Substitutions in a nanobody designed against a Haloarchaeobius output domain

The target was a halobacterial output domain-containing protein from Haloarchaeobius, possibly a single domain of it.

Target sequence: MAVGTSSGRHAHLSAREVETVPADVTALRHVDQLDDEAFDQFRGLVDGDTVNVQPAEEAPFEDGEVIVHTAYYRVTLR

Starting nanobody: EVQLVESGGGLVQAGGSLRLSCVASGINVESAALAWYRQPPGNERDWVATIVFGFILYADSVKGRFTVSRDNAKNTLYLQMNSLEPEDTATYYCWDHDRQIWGQGTLVTVSS

The two are predicted to dock like this:
């Protein structure tokens, strides 16, 4: 039996830098509002990594969310 | 040319209130991505609040005590500070995120 296998689907997080906040954004946070786990994932996303989250429901970001730091980063959840 | 000019700082007793202003020129406050930061003496600048489109975000340390607002007719961003504590002592800066421009700052001193 695989220990740690989620009961649900996993999700892939990625982020890209955007020049402006899109007008259709529904979720926006400042980087200083991220808890330790979300911040650790965010650091990887900014570096260009894809982060796997299992289960997908525990992802600390919403799809299309923008994180305000020195630049804007739009997070994608797939 | 874009300029941000903060004012309204001063000396206030703990528990008091103060309103800071950031008058902008060269941009429209209504549509700009603006923020308040503060720099306590001898420390780095800390994020206080951000306003962008319909979002207003606050640092946990000021939530419930500080309120950001805009007056579009005066092209001015405000920071209303209530229930001030000595730890709020800092130079407060207005920031335009997209243009990466700071104001000159206004000093707030909260005495016990």
């Amino acid at each position: 039996m695989a220990v740690g296998t989620s009961s649900g689907r996993h999700a892939h997080l990625s982020a890209r830098e955007v020049e402006t906040v899109p007008a259709d954004v529904t979720a926006l946070r400042h980087v200083d509002q991220l808890d330790d786990e979300a911040f650790d994932q965010f650091r990887g996303l900014v570096d260009g990594d894809t982060v796997n989250v299992q289960p997908a429901e525990e992802a600390p970001f919403e799809d299309g969310e923008v994180i305000v730091h020195t630049a804007y980063y739009r997070v994608t959840l797939r | 040319e874009v300029q941000l000019v903060e004012s309204g700082g001063g000396l206030v007793q703990a528990g008091g209130s103060l309103r800071l202003s950031c008058v902008a020129s060269g941009i429209n406050v209504e549509s700009a991505a603006l923020a308040w930061y503060r720099q306590p003496p001898g420390n780095e600048r800390d994020w206080v609040a951000t306003i962008v489109f319909g979002f207003i975000l606050y640092a946990d340390s000021v939530k419930g005590r500080f309120t950001v607002s805009r007056d579009n007719a005066k092209n001015t961003l405000y920071l209303q500070m209530n229930s001030l504590e000595p730890e709020d002592t800092a130079t407060y800066y207005c920031w335009d995120h997209d243009r990466q421009i700071w104001g000159q700052g206004t000093l707030v001193t909260v005495s016990s």

Residues are numbered sequentially along each chain, not by an antibody scheme. Nothing was measured in a lab: every structure was computed, and every effect on binding is a prediction.

The nanobody's CDR2 lay along the target's loops and strand from V21 to H30, with V52, F53, F55 and L57 making the contacts. In the framework, Y37 hydrogen-bonded to target H30, and W47 rested against H30, D32 and Q33. In CDR3, H97, D98 and Q100 formed hydrogen bonds to the target segment from H69 to Y72. Each candidate carried substitutions in the nanobody and was compared with the parent, the best design up to that point.

1. The first candidate combined Y58N in CDR2 with D98N in CDR3. Y58 had grazed target Q33, while D98 had rested against target Y72 and hydrogen-bonded to it. The pair was likely a large setback and was discarded. No reliable binding pose emerged. Removing the charge at 98 may have weakened its hydrogen bond, though the lost ring at 58 could also have mattered.

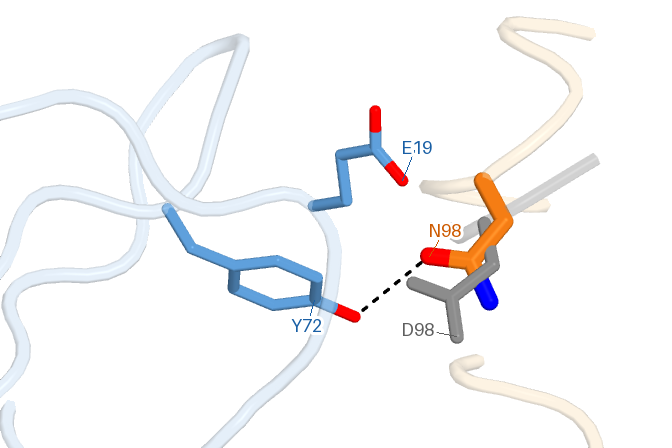
D98N near target E19 and Y72, with the old side chain in gray, the new one in orange and target residues in blue. The close-ups each come from a single predicted structure, whose polar contacts are dashed; a bond that most other predictions lack is treated as absent in the text.

2. Next came N28S in CDR1 and G54Q in CDR2, where neither original residue had kept steady contact with the target. The variant's predicted binding surpassed the parent's, and it became the new parent. S28 stayed clear of the target and Q54 only brushed target V25, so the contacts did little to explain the gain.

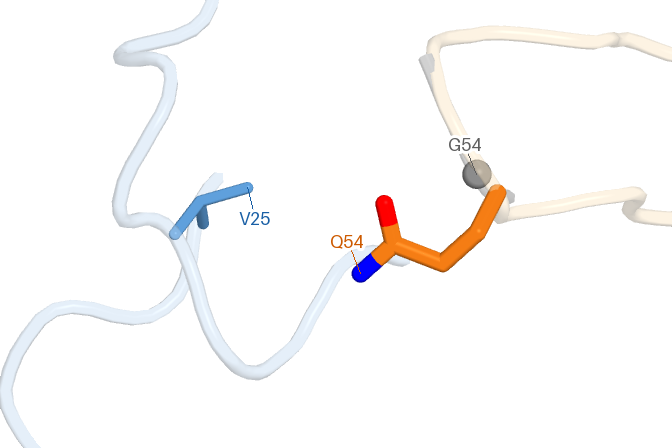
G54Q beside target V25.

3. Q54Y and L57D were both in CDR2. Q54 had skimmed target V25, and L57 had lain across the target strand at L28, R29 and H30. Together the substitutions strongly disfavored modelled binding and were dropped. The candidate could not be placed with confidence. Burying a carboxylate where leucine had been was a plausible cost, although the bulkier Y54 may have contributed.

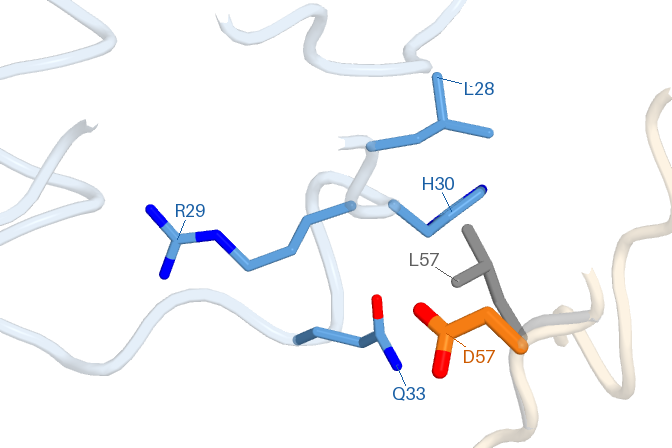
L57D laid onto the parent's pose, with target L28, R29, H30 and Q33.

4. F53Y in CDR2 was paired with H97R in CDR3. F53 had touched target V21 and A23; H97 had nestled against A71 and Y72, hydrogen-bonding to Y72 and the H69 backbone. Binding dropped sharply, per the model, and the parent stayed. Y53 added contact with target P22 and a hydrogen bond to the V21 backbone. R97 still touched Y72 but traded histidine's hydrogen bonds for a bond to the T70 backbone, and nanobody F55 lost target T26. The long arginine probably fitted this site less well than a compact ring.

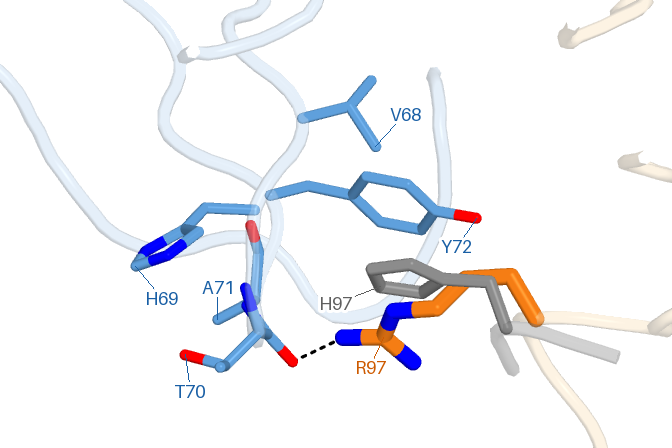
H97R beside the target segment from V68 to Y72.

5. Y58N returned, now with D98E. The parent's Y58 had lightly touched target Q33, and its D98 had been hydrogen-bonded to Y72. The combination was likely a setback and was not kept. N58 bonded to Q33 through its own backbone, while E98 lay against target T20 and Y72 without a hydrogen bond. Since the charge was preserved, the result suggested that aspartate's shorter reach mattered, though Y58N clouded the comparison.

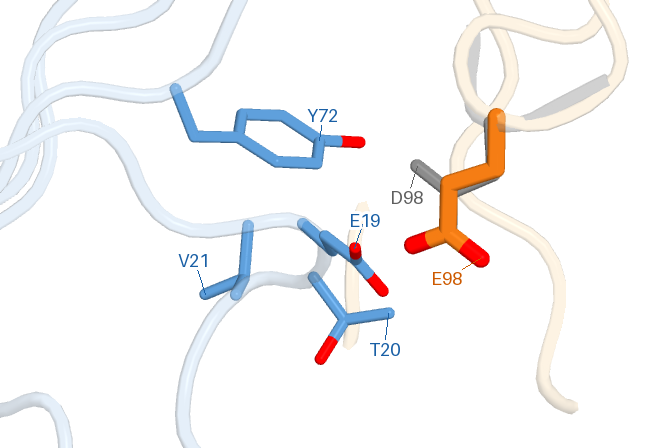
D98E with target E19, T20, V21 and Y72.

6. This candidate joined F53Y to Y58H. F53 had rested on target V21 and A23, and Y58 had just reached Q33. Predicted binding resembled that of the parent, which was retained. Y53 kept those contacts and hydrogen-bonded to the V21 backbone, and H58 remained marginal. The extra bond brought no evident net gain, and the tolerance of F53Y here pointed to H97R as the likelier problem in candidate 4.

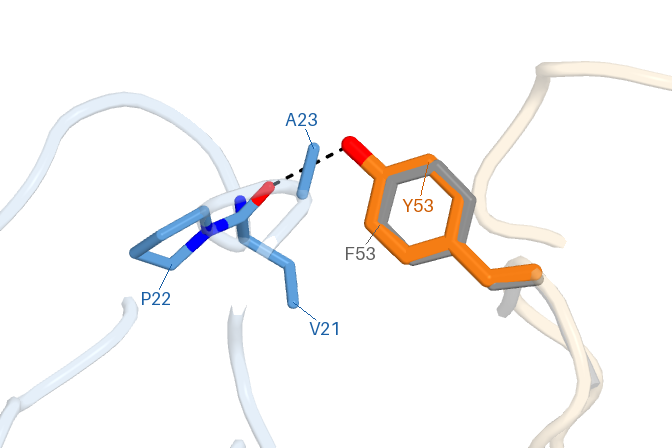
F53Y next to target V21, P22 and A23.

7. T50V and L57A followed in CDR2. T50 had only grazed target H30, whereas L57 had covered L28, R29 and H30. The pair heavily disfavored predicted binding and was set aside. No dependable pose was found. Alanine would leave much of leucine's space empty, and valine removed a hydroxyl near H30; either could have loosened the fit.

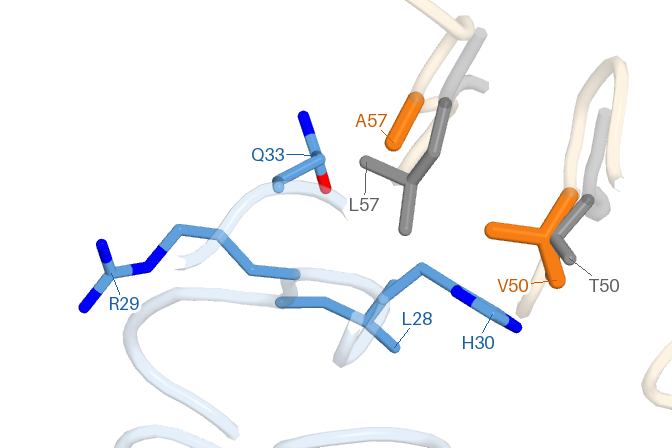
L57A and T50V with target L28, R29, H30 and Q33.

8. L57F was tested with Q100R in CDR3. L57 had sat on the target strand, and Q100 by now made only glancing contact with target T70. Modelled binding fell steeply, so the parent stood. The complex had no well-defined arrangement. Phenylalanine preserved hydrophobicity, so shape may have mattered at 57, although the new charge at 100 was another possible cause.

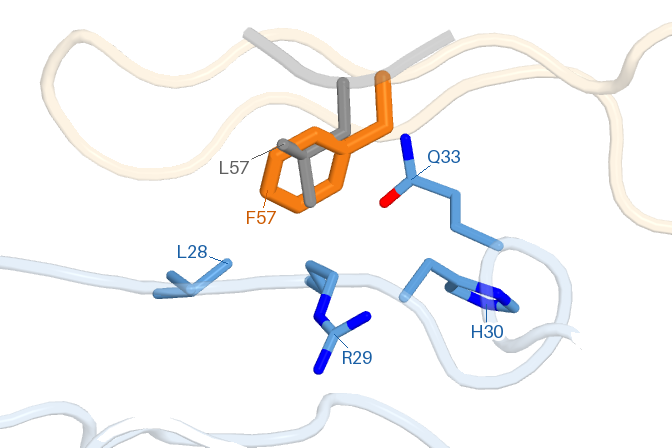
L57F facing target L28, R29, H30 and Q33.

9. A33L in CDR1 and V52Y in CDR2 both enlarged side chains. A33 had scarcely reached target Y72, and V52 had touched target V21 and L28. The pair was likely an improvement and became the parent. L33 now pressed against Y72, and Y52 kept valine's partners, although nanobody F53 lost V21 and A23. The larger residues probably filled space over this hydrophobic surface, but their contributions could not be separated.

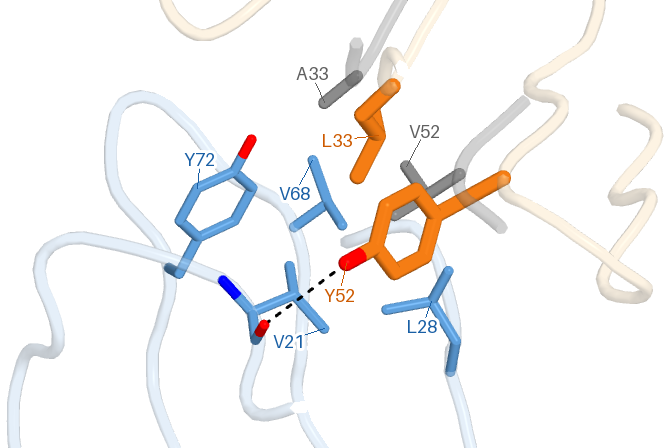
V52Y and A33L among target V21, L28, V68 and Y72.

10. Y52F was combined with L57Y. In the new parent, Y52 had contacted target V21 and L28, and L57 had contacted L28 and R29. The variant's computed binding trailed the parent's by a wide margin, and it was rejected. Its pose was too uncertain to read. A ring at 57 may again have been a poor fit, leaving the value of the Y52 hydroxyl unresolved.

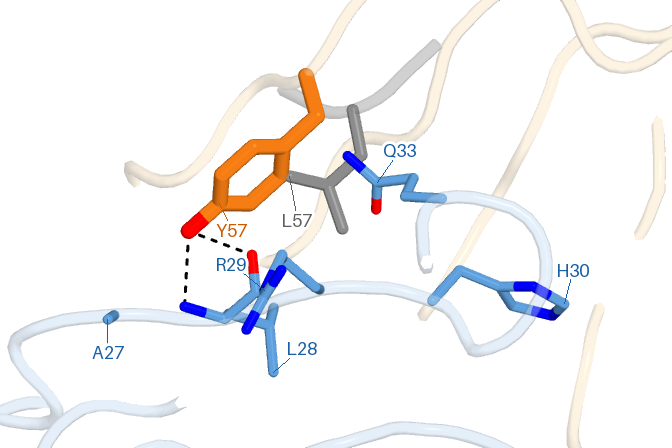
L57Y alongside target A27 to H30 and Q33.

11. L33N came with F55L in CDR2. L33 had leaned on target Y72, and F55 had spread over target V25, A27 and L28. The substitutions strongly disfavored predicted binding and were not carried forward. The model settled on no convincing pose. Asparagine offered Y72 less nonpolar surface, and leucine lacked the flat ring at 55, so both were plausible liabilities.

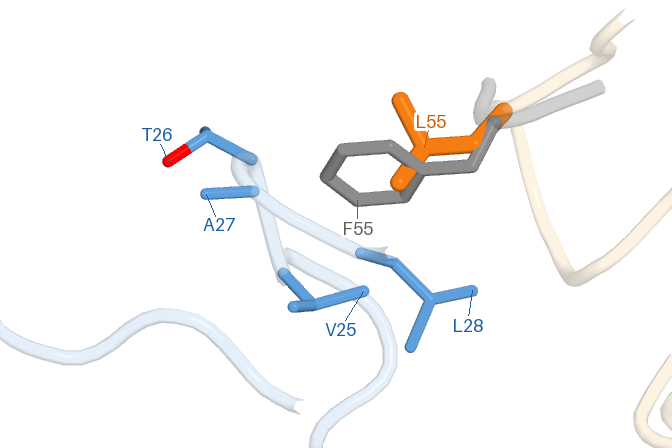
F55L with target V25, T26, A27 and L28.

12. Y52K and L57I replaced the tyrosine against target V21 and L28 and the leucine against L28 and R29. Binding declined greatly in the model, leaving the parent in place. No trustworthy pose resulted. Lysine would bring a charge to a nonpolar patch, which alone might explain the loss, while isoleucine's branch near the backbone could have altered packing at 57.

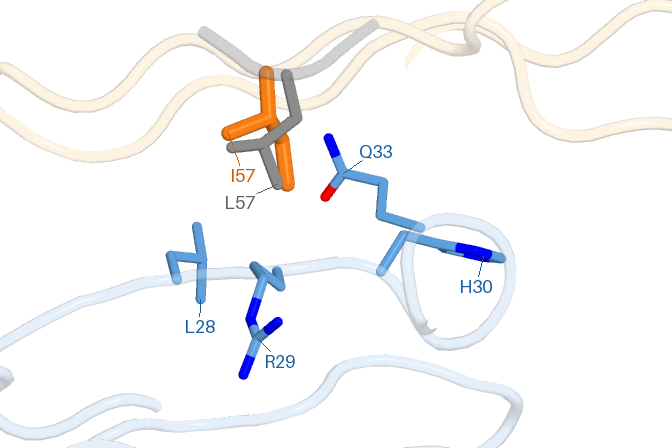
L57I near target L28, R29, H30 and Q33.

13. L33F and L57M exchanged the leucines that had touched target Y72 and target L28 and R29, respectively. This was likely a major setback, and the candidate was discarded. F33 reached target V21, L28 and V68 as well as Y72, and M57 extended to target Q33, but nanobody Y37 lost its hydrogen bond to H30. The added bulk or reach may have shifted the interface; broader contact did not mean better predicted binding.

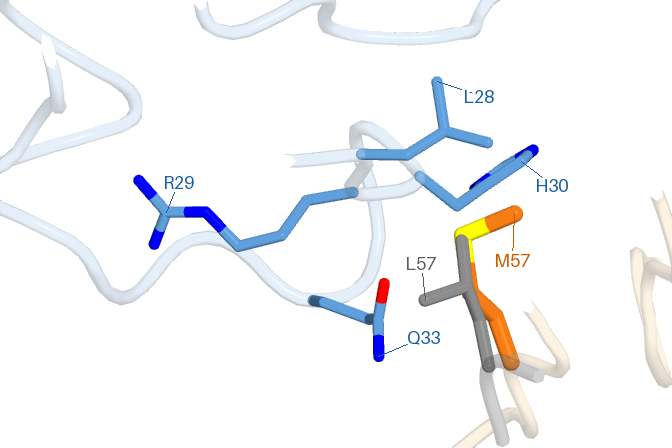
L57M with target L28, R29, H30 and Q33.

14. Y58F was paired with D98Q. In this parent, the Y58 backbone had hydrogen-bonded to target Q33, and the D98 side chain to Y72. Predicted binding lagged far behind the parent's, and neither substitution was kept. F58 merely brushed Q33, and Q98 bonded to Y72 through its backbone instead, while nanobody L33 gained contact with target V21. As in candidates 1 and 5, the loss of aspartate was a reasonable suspect, but position 58 had changed each time too.

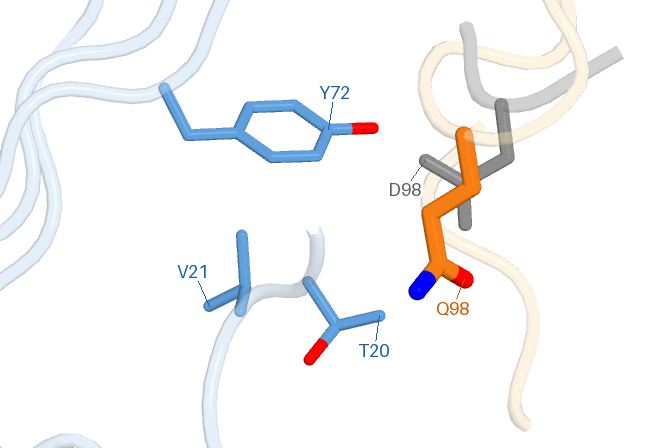
D98Q beside target T20, V21 and Y72.

15. L33I and F55I put isoleucine where L33 had met target Y72 and F55 had met V25, A27 and L28. The pair markedly disfavored modelled binding and was dropped. I33 touched target V21 and Y72, but I55 retained only L28. Together with candidate 11, this suggested that an aliphatic side chain at 55 covered the target's V25 loop less well than a ring.

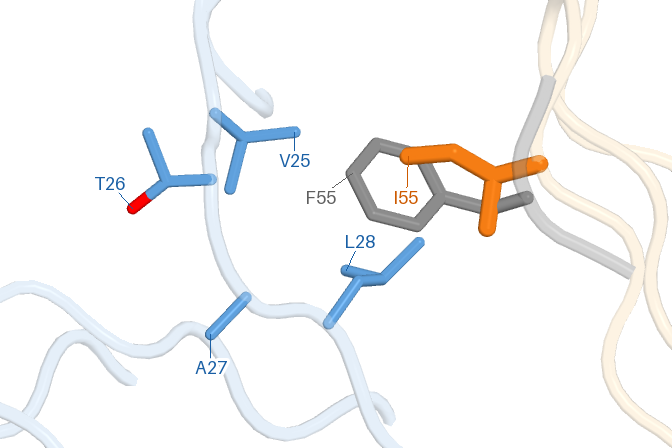
F55I with the target stretch from V25 to L28.

16. F53L and F55H both lay in CDR2. F53 had been without a steady partner in this parent, while F55 had covered target V25, A27 and L28. Binding rose, per the model, and the candidate became the parent. L53 made contact with target A23. H55 gave up A27 but still lay against V25 and L28 and hydrogen-bonded to the V25 backbone. Histidine plausibly suited the site by offering both a flat ring and a polar group, although L53 may have shared the credit.

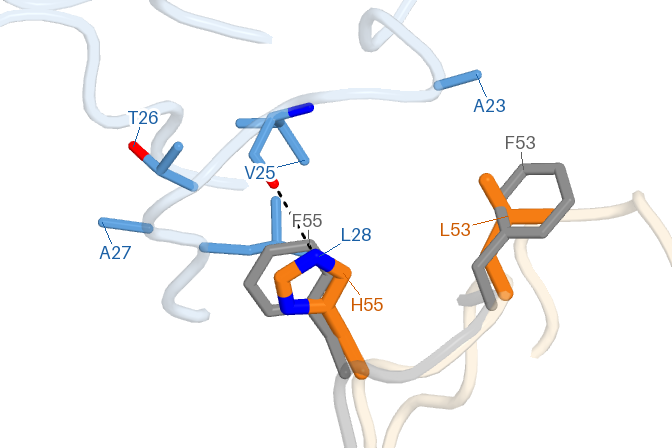
F55H and F53L with target A23 and V25 to L28.

17. L33F and L57Y placed aromatic rings where leucines had contacted target Y72 and the L28 and R29 stretch. The combination was likely a severe setback, so the parent remained. The binding pose was left undetermined. Each substitution had already appeared in a poorly rated candidate, consistent with limited room at one or both sites.

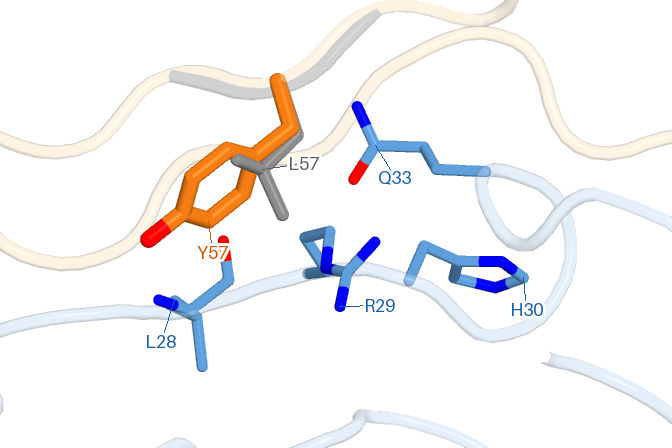
L57Y laid onto the parent's pose, beside target L28, R29, H30 and Q33.

18. L33A and H55F restored two starting residues. L33 had rested on target Y72, and H55 had touched V25 and L28 while bonding to the V25 backbone. Predicted binding fell far short of the parent's, and the reversions were rejected. A33 hardly reached Y72, and F55 spanned V25 to L28 without the hydrogen bond. Nanobody Q100 gained a bond to the target T70 backbone, but Y52 lost target L28 and Y58 lost its bond to Q33. At least one of L33 and H55 therefore seemed important to the fit.

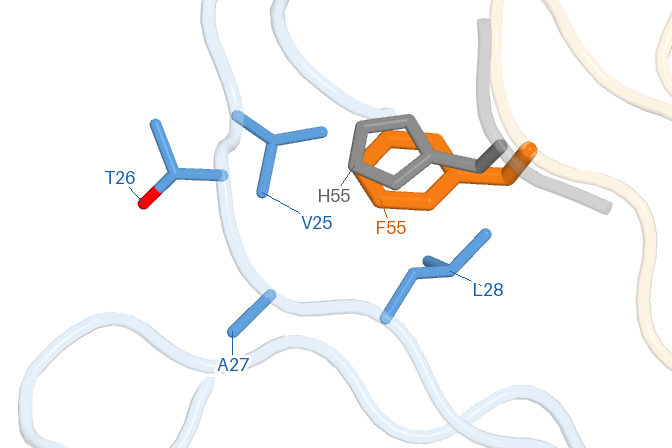
H55F against target V25, T26, A27 and L28.

The best design overall was candidate 16, which carried N28S, A33L, V52Y, F53L, G54Q and F55H. It was predicted to bind far better than the starting nanobody, with a confidently modelled interface.

Final nanobody: EVQLVESGGGLVQAGGSLRLSCVASGISVESALLAWYRQPPGNERDWVATIYLQHILYADSVKGRFTVSRDNAKNTLYLQMNSLEPEDTATYYCWDHDRQIWGQGTLVTVSS

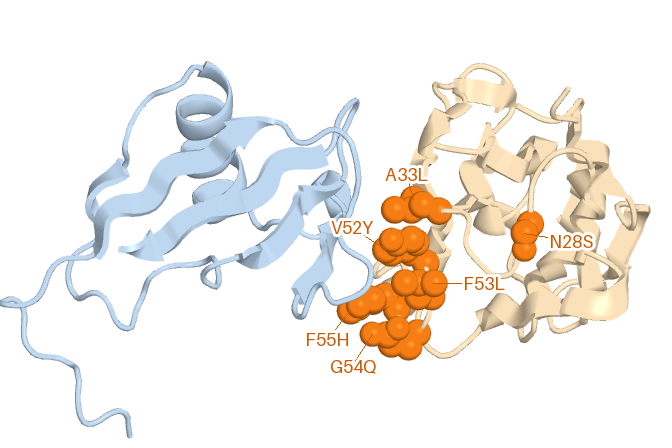
The final complex, with the target in pale blue, the nanobody in pale orange and side chains that differ from the start as orange spheres.

Because substitutions always came in pairs, the preferences at single positions remained inferences. The predictions favored nonpolar packing supported by well-placed hydrogen bonds. Target Y72 was best met by leucine at nanobody position 33, histidine at 97 and a short aspartate at 98. Target V21 and L28 suited tyrosine at 52, which in the final design also bonded to the V21 backbone. The neighboring loop suited leucine at 53 against A23 and a hydrogen-bonding ring at 55 against V25. Along the target's L28 to Q33 stretch, the favored design kept framework Y37 and W47, the Y58 backbone bond and L57, whose every replacement came in a candidate predicted to be far worse. The predictions argued against replacing L57 or D98, and against a charge at 52, arginine at 97, aliphatic residues at 55, and small, polar or aromatic residues at 33.